# Minibinder replacements against a Mammaliicoccus fibrinogen-binding protein

The target is a fibrinogen-binding protein from Mammaliicoccus.

Target sequence: MQLSKKLLLAFTSLGLALTVSIGEADAKQAEQTQVKYNAYDYKKSLDEKVMAAKQAVNKLKRDKTIKSHRVAQRAVNRIHETAGKSYAAEKKKLQKEIDIVLKNNYLR

Starting binder: SAEEKLALIKILMGILDPLDDAIEYIESYIEEVGGEDSEEARELLEEVKRIYNIVDKMYHEAFQ

The two are predicted to dock like this:
């Protein structure tokens, strides 16, 4: 029967995700949800992504390698900008820091 | 120009990140299903990896 159908759906999802990633850092209005049982763990998860991105960007600034850029850019892309204004602001700040490194340096 | 290079690098990262995620997803599916039922997924994984390698090469070259 139909592993092929499930694989096709996974491939279709890949195409959709690729399209969104290429064109867009779009903040969608999240439907209002009651996050009262896991608010602490959710906020901790959001903050950890910001911290990881800061660490990765600092490493890029130090090492100035293509590898460190790959890690830093991926970490910044994972910041949940729609989770709040502070997360959006931090993501934008870190992205500018990456851009400055790329503009001012030759990465090996 | 520096601006064109920066834009290209950003575009290529926008392609590489979803490809990394897709590879991980397909690998997890193969491990979960296993055996002959995973044969089509293994073939898909090889094709996705070929695309990944092409884009990864472009990414490294963009830093030239």
């Amino acid at each position: 029967m139909q592993l092929s159908k499930k694989l096709l759906l996974a491939f279709t999802s890949l195409g959709l995700a690729l399209t969104v990633s290429i064109g867009e850092a779009d903040a969608k209005q999240a439907e209002q949800t009651q996050v009262k049982y896991n608010a602490y763990d959710y906020k901790k998860s959001l903050d950890e992504k910001v911290m990881a991105a800061k660490q990765a960007v600092n490493k890029l600034k130090r090492d100035k390698t293509i590898k460190s850029h790959r890690v830093a850019q991926r970490a910044v892309n994972r910041i949940h900008e729609t989770a709040g204004k502070s997360y959006a602001a931090e993501k934008k700040k870190l992205q500018k820091e990456i851009d400055i490194v790329l503009k001012n340096n030759y990465l090996r | 120009s520096a601006e064109e290079k920066l834009a290209l690098i950003k575009i290529l990262m926008g392609i590489l990140d979803p490809l990394d995620d897709a590879i991980e997803y397909i690998e997890s599916y193969i491990e979960e299903v296993g055996g002959e039922d995973s044969e089509e997924a293994r073939e898909l994984l090889e094709e996705v990896k070929r695309i990944y390698n092409i884009v990864d090469k472009m990414y490294h070259e963009a830093f030239q």

Nothing here is measured in an assay; all structures and effects on binding are model predictions.

## Design 1

The predicted effect on binding of I to A at position 9, L to Q at 16 and L to F at 19 is negative. In the parent, I9 rests against target L102 and L16 against target R70, while L19 has no stable contact. The variant cannot be placed reliably, perhaps because it gives up nonpolar contact.

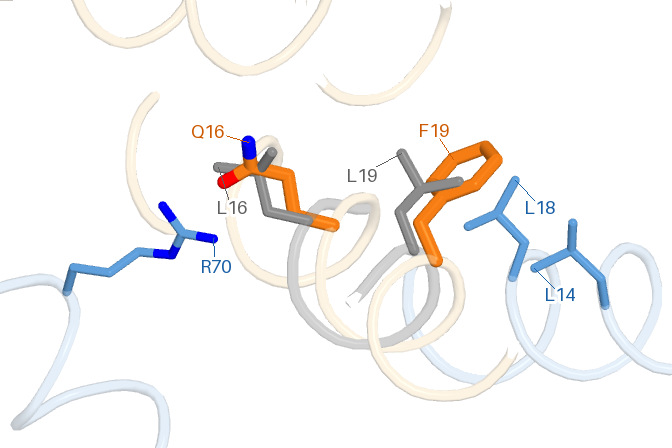
L to Q at 16 and L to F at 19, overlaid on the parent's pose near target L14, L18 and R70 (old side chains gray, new orange, target blue). Only one of the repeated predictions is pictured each time, with dashes for its possible hydrogen bonds; the description keeps to bonds found in a majority of the models.

## Design 2

With L to K at position 6, affinity will probably decrease. Binder L6 lies against target D99 and L102, and the lysine variant has no dependable pose. Despite the nearby acid, this site seems to need leucine's nonpolar shape.

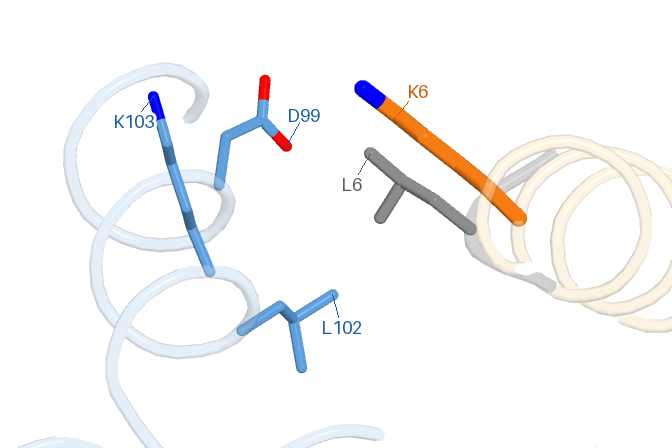
L to K at 6, with target D99, L102 and K103.

## Design 3

The binder bearing M to W at position 13, G to L at 14 and D to L at 37 is predicted to stick less well than the parent. Of these, only M13 steadily touches the target, at H69, R70 and Q73. No convincing complex emerges; tryptophan may fit poorly there, though its effect is not isolated.

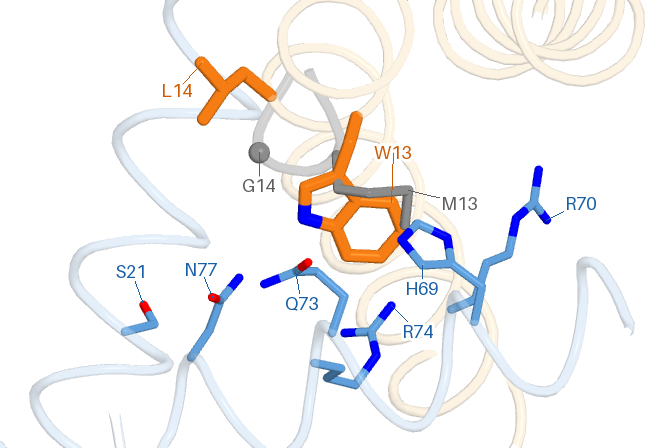
M to W at 13 and G to L at 14, near target H69, R70, Q73 and R74.

## Design 4

Evaluated in the model, H to R at position 60 neither helps nor hurts binding. Histidine leans on target I66, whereas arginine only grazes it in a shifted pose, suggesting that this contact matters little. The parent is kept.

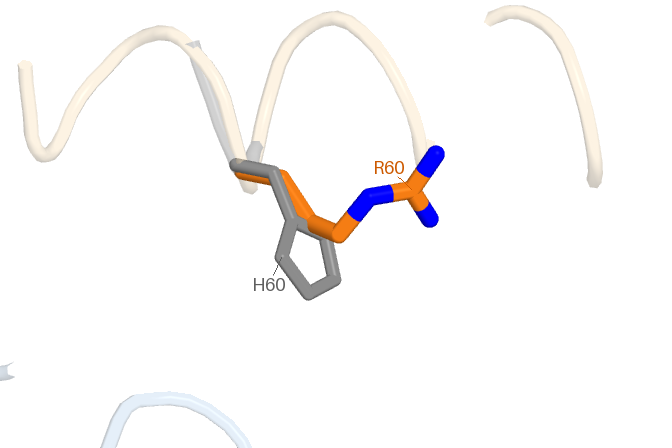
H to R at 60, with the parent overlaid on the new pose.

## Design 5

For A to L at position 22, Y to F at 59 and F to E at 63, predicted binding worsens. In the parent, A22 touches target L14, Y59 hydrogen-bonds to target H69 and the R70 backbone, and F63 covers target I66, H69 and L107. The variant's placement is uncertain. Losing the hydroxyl or putting a charge on a nonpolar patch could each contribute.

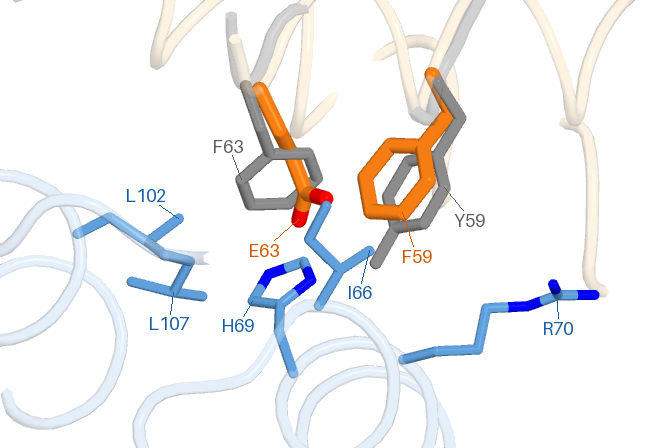
Y to F at 59 and F to E at 63, overlaid on the parent's pose near target I66, H69, R70 and L107.

## Design 6

The computed effect on binding of D to L at position 17, D to E at 20 and E to R at 24 is positive. Binder position 17 gives up a salt bridge to target R74 and a hydrogen bond to N77, but leucine lies along Q73 and R74. Binder E20 keeps the salt bridges to target R70 and R74, while binder R24 sits near R74's like charge. Better packing may outweigh that repulsion. All three replacements carry forward.

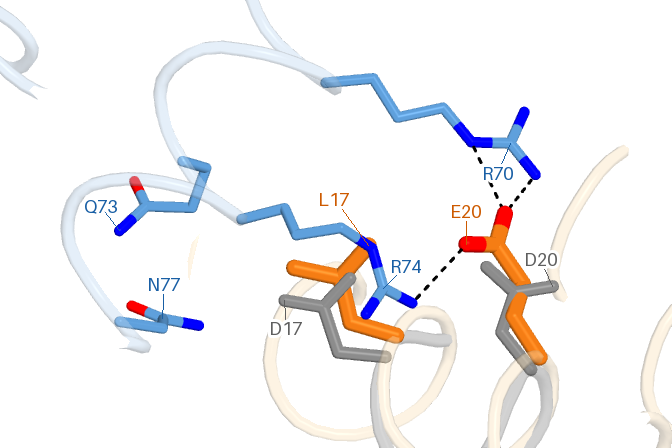
D to L at 17 and D to E at 20, with target R70, Q73, R74 and N77.

## Design 7

With M to E at position 13, E to D at 20 and A to V at 62, affinity is expected to fall sharply. No reliable pose remains. Binder D20 formed salt bridges in the starting design and A62 has no stable contact, so suspicion falls on putting a charge where methionine nestles against target H69, R70 and Q73.

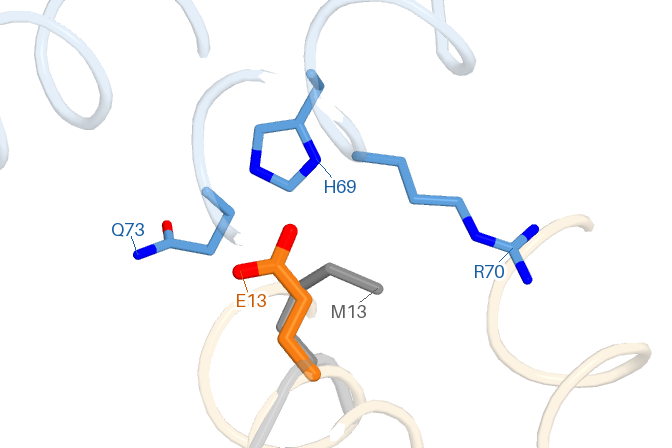
M to E at 13, overlaid on the parent's pose beside target H69, R70 and Q73.

## Design 8

The binder bearing E to V at position 20 is predicted to hold the target less well than the parent. Valine cannot reproduce glutamate's salt bridges to target R70 and R74, which probably explains why the model cannot settle on a pose.

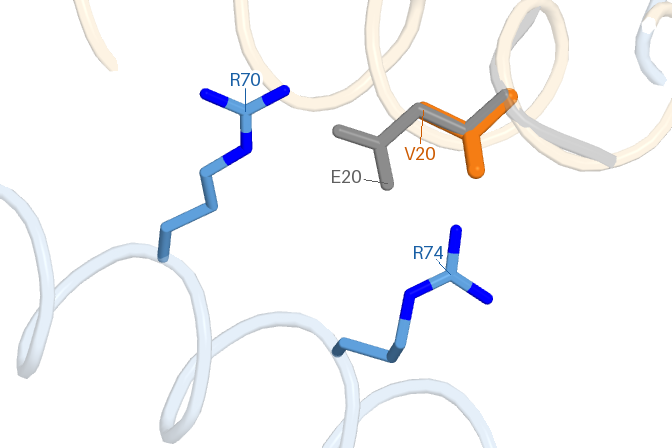
E to V at 20, overlaid on the parent's pose beside target R70 and R74.

## Design 9

Evaluated alone, F to V at position 63 greatly helps predicted binding. Valine leaves target H69, keeps I66 and L107, and gains a backbone-to-backbone hydrogen bond with L107. The pose shifts, bringing binder I9 against target L102 and binder K10 against target D99. A smaller side chain may let the binder seat more closely. This design becomes the parent.

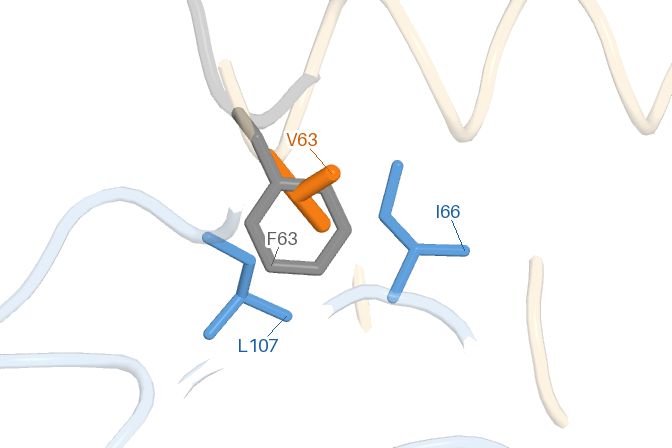
F to V at 63, with target I66 and L107.

## Design 10

For K to R at position 5, K to R at 10 and P to Q at 18, modelled binding improves. Where K5 only brushes the target, R5 hydrogen-bonds to the backbone of target L102 and N105 and rests on Y106. Binder R10 keeps the salt bridge to target D99, and its packing moves to Q95. Binder Q18 makes no lasting contact, but removing proline may steady the first helix. All three are kept.

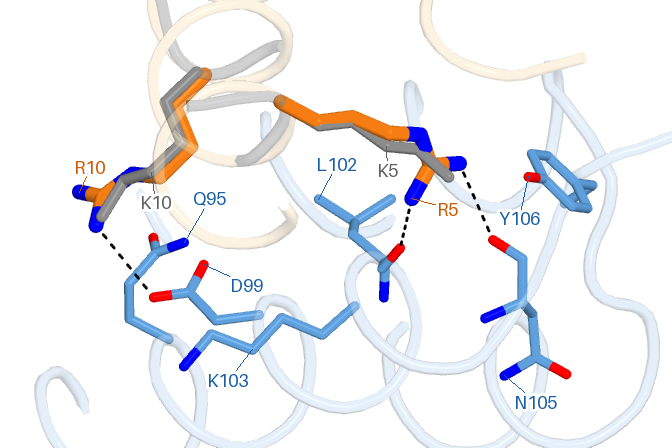
K to R at 5 and 10, with target Q95, D99, L102, N105 and Y106.

## Design 11

The predicted effect on binding of L to M at position 6, R to K at 10 and M to F at 13 is strongly negative. Binder M6 loses target L102, and K10 loses target Q95. F13 keeps methionine's partners, but binder L17 and D21 lose contacts around target Q73 and R74, so the ring may disturb its neighbors.

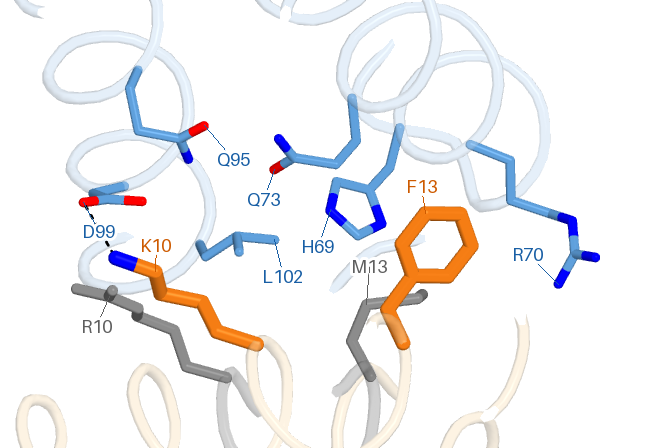
M to F at 13 and R to K at 10, with target H69, R70, Q73, Q95 and D99.

## Design 12

With R to H at position 10, Y to D at 25 and V to M at 63, predicted affinity drops steeply. Binder H10 trades the salt bridge to target D99 for a hydrogen bond and leaves Q95, while D25 loses target L14. M63 additionally reaches target H69 and L102, but broader contact does not rescue the design.

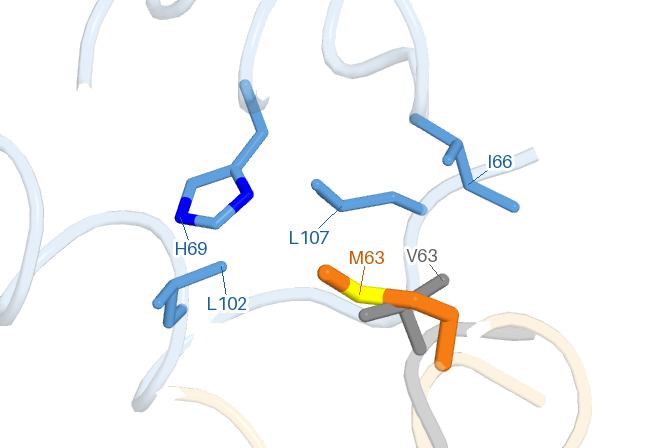
V to M at 63, with target I66, H69, L102 and L107.

## Design 13

The binder bearing L to D at position 17, Y to A at 25 and H to R at 60 is expected to stick far worse than the parent. D17 pairs with target R70 and R74 but leaves Q73, and binder D21 loses its salt bridge to R74; the acids may compete. A25 loses target L14, while R60 still meets target I66.

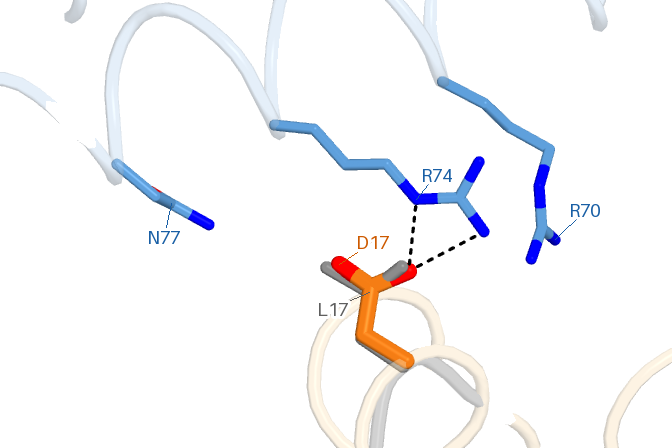
L to D at 17, with target R70, R74 and N77.

## Design 14

Evaluated together, R to H at position 10, L to D at 17 and Y to A at 25 badly hurt predicted binding. The salt bridge to target D99 disappears, as does these positions' packing against target Q95, Q73 and L14. Binder D17 again pairs with target R74 while binder D21 lets go of it.

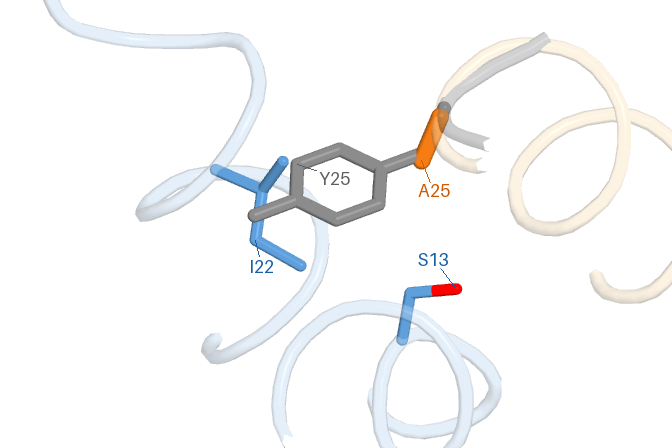
Y to A at 25, with target S13 and I22.

## Design 15

For Y to A at position 25, E to I at 40 and E to Q at 43, computed binding holds about level. Binder Y25's contact with target L14 and E40's faint contact with target Q2 and S4 vanish, and Q43 stays uninvolved. Alanine at 25 thus looks tolerable, pointing to the other replacements in designs 13 and 14. The parent stays.

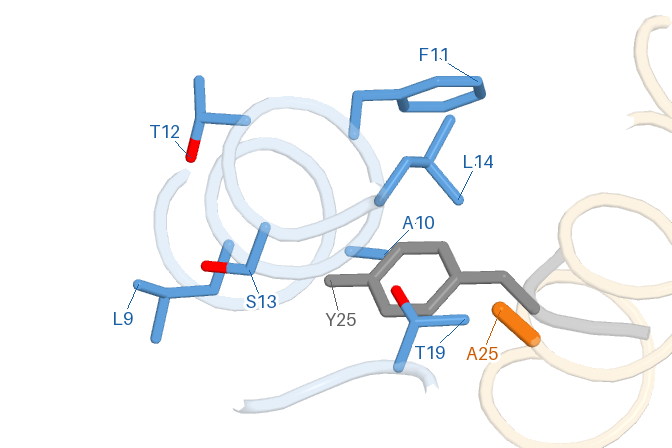
Y to A at 25, near target A10, F11, S13 and L14.

## Design 16

The modelled effect on binding of M to T at position 13, Y to A at 25 and V to L at 63 is strongly negative. Binder T13 no longer reaches target R70, A25 loses target L14, and L63 keeps valine's contacts. Short, branched threonine is a plausible cause, though extra bulk at 63 may also matter.

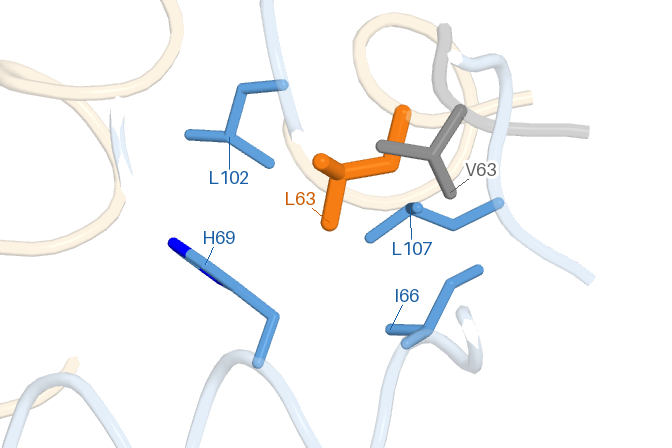
V to L at 63, with target I66, H69, L102 and L107.

## Design 17

With L to R at position 8, L to D at 17 and Y to A at 25, affinity is predicted to fall substantially. Position 8 has no stable contact either way, and A25 again leaves target L14. The likeliest cause is D17, which exchanges leucine's packing along target R70, Q73 and R74 for a salt bridge to R74.

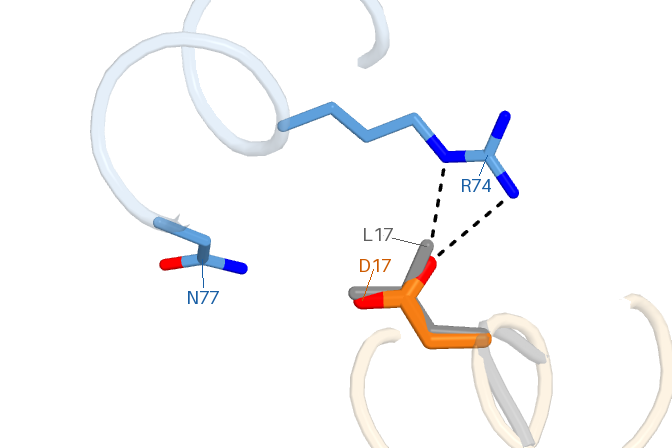
L to D at 17, with target R74 and N77.

## Design 18

The binder bearing R to K at position 24, E to R at 32 and Y to F at 52 is predicted to stick about as well as the parent. None of the new residues steadily engages the target. Removing the like charge beside target R74, along with a faint contact with R70, brings no net gain, and the parent is retained.

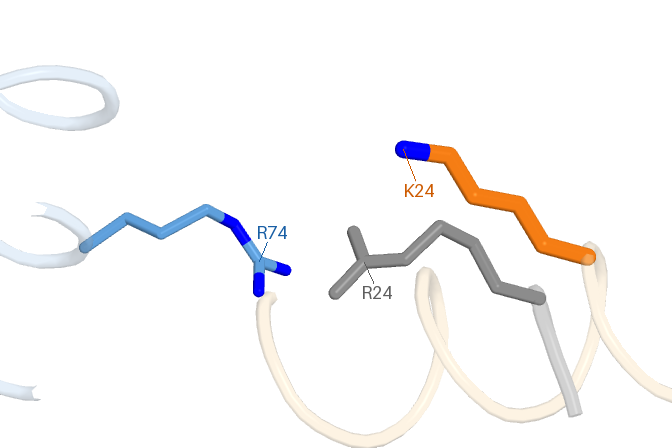
R to K at 24, with target R74.

## What the target favors

The best is design 10, which includes the replacements from designs 6 and 9 and is predicted to bind far better than the starting binder.

Final binder: SAEERLALIRILMGILLQLEDAIRYIESYIEEVGGEDSEEARELLEEVKRIYNIVDKMYHEAVQ

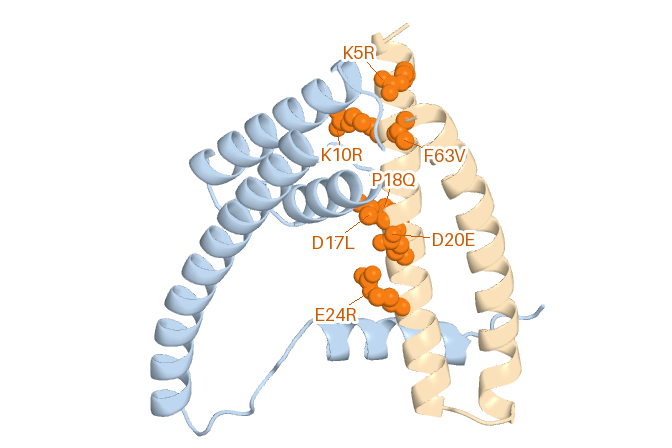
The final complex, with the target pale blue, the binder pale orange and side chains changed from the start as orange spheres.

Along the binder's first helix, the predictions favor nonpolar L6 and I9 against target L102, flexible M13 against target H69, R70 and Q73, and L17 along target R70, Q73 and R74. They also favor an acid at 20 for target R70 and R74, supported by binder D21, and arginines at 5 and 10 for the target's C-terminal backbone and D99. On the second helix, Y59 hydrogen-bonds to target H69, and small, nonpolar V63 beside target I66 and L107 gives the clearest isolated gain. Binder positions 24, 25 and 60 appear more permissive.

The predictions directly disfavor lysine at 6 and valine at 20. From combined replacements only, they also argue against aromatic, acidic or short side chains at 13, aspartate at 17 and histidine at 10.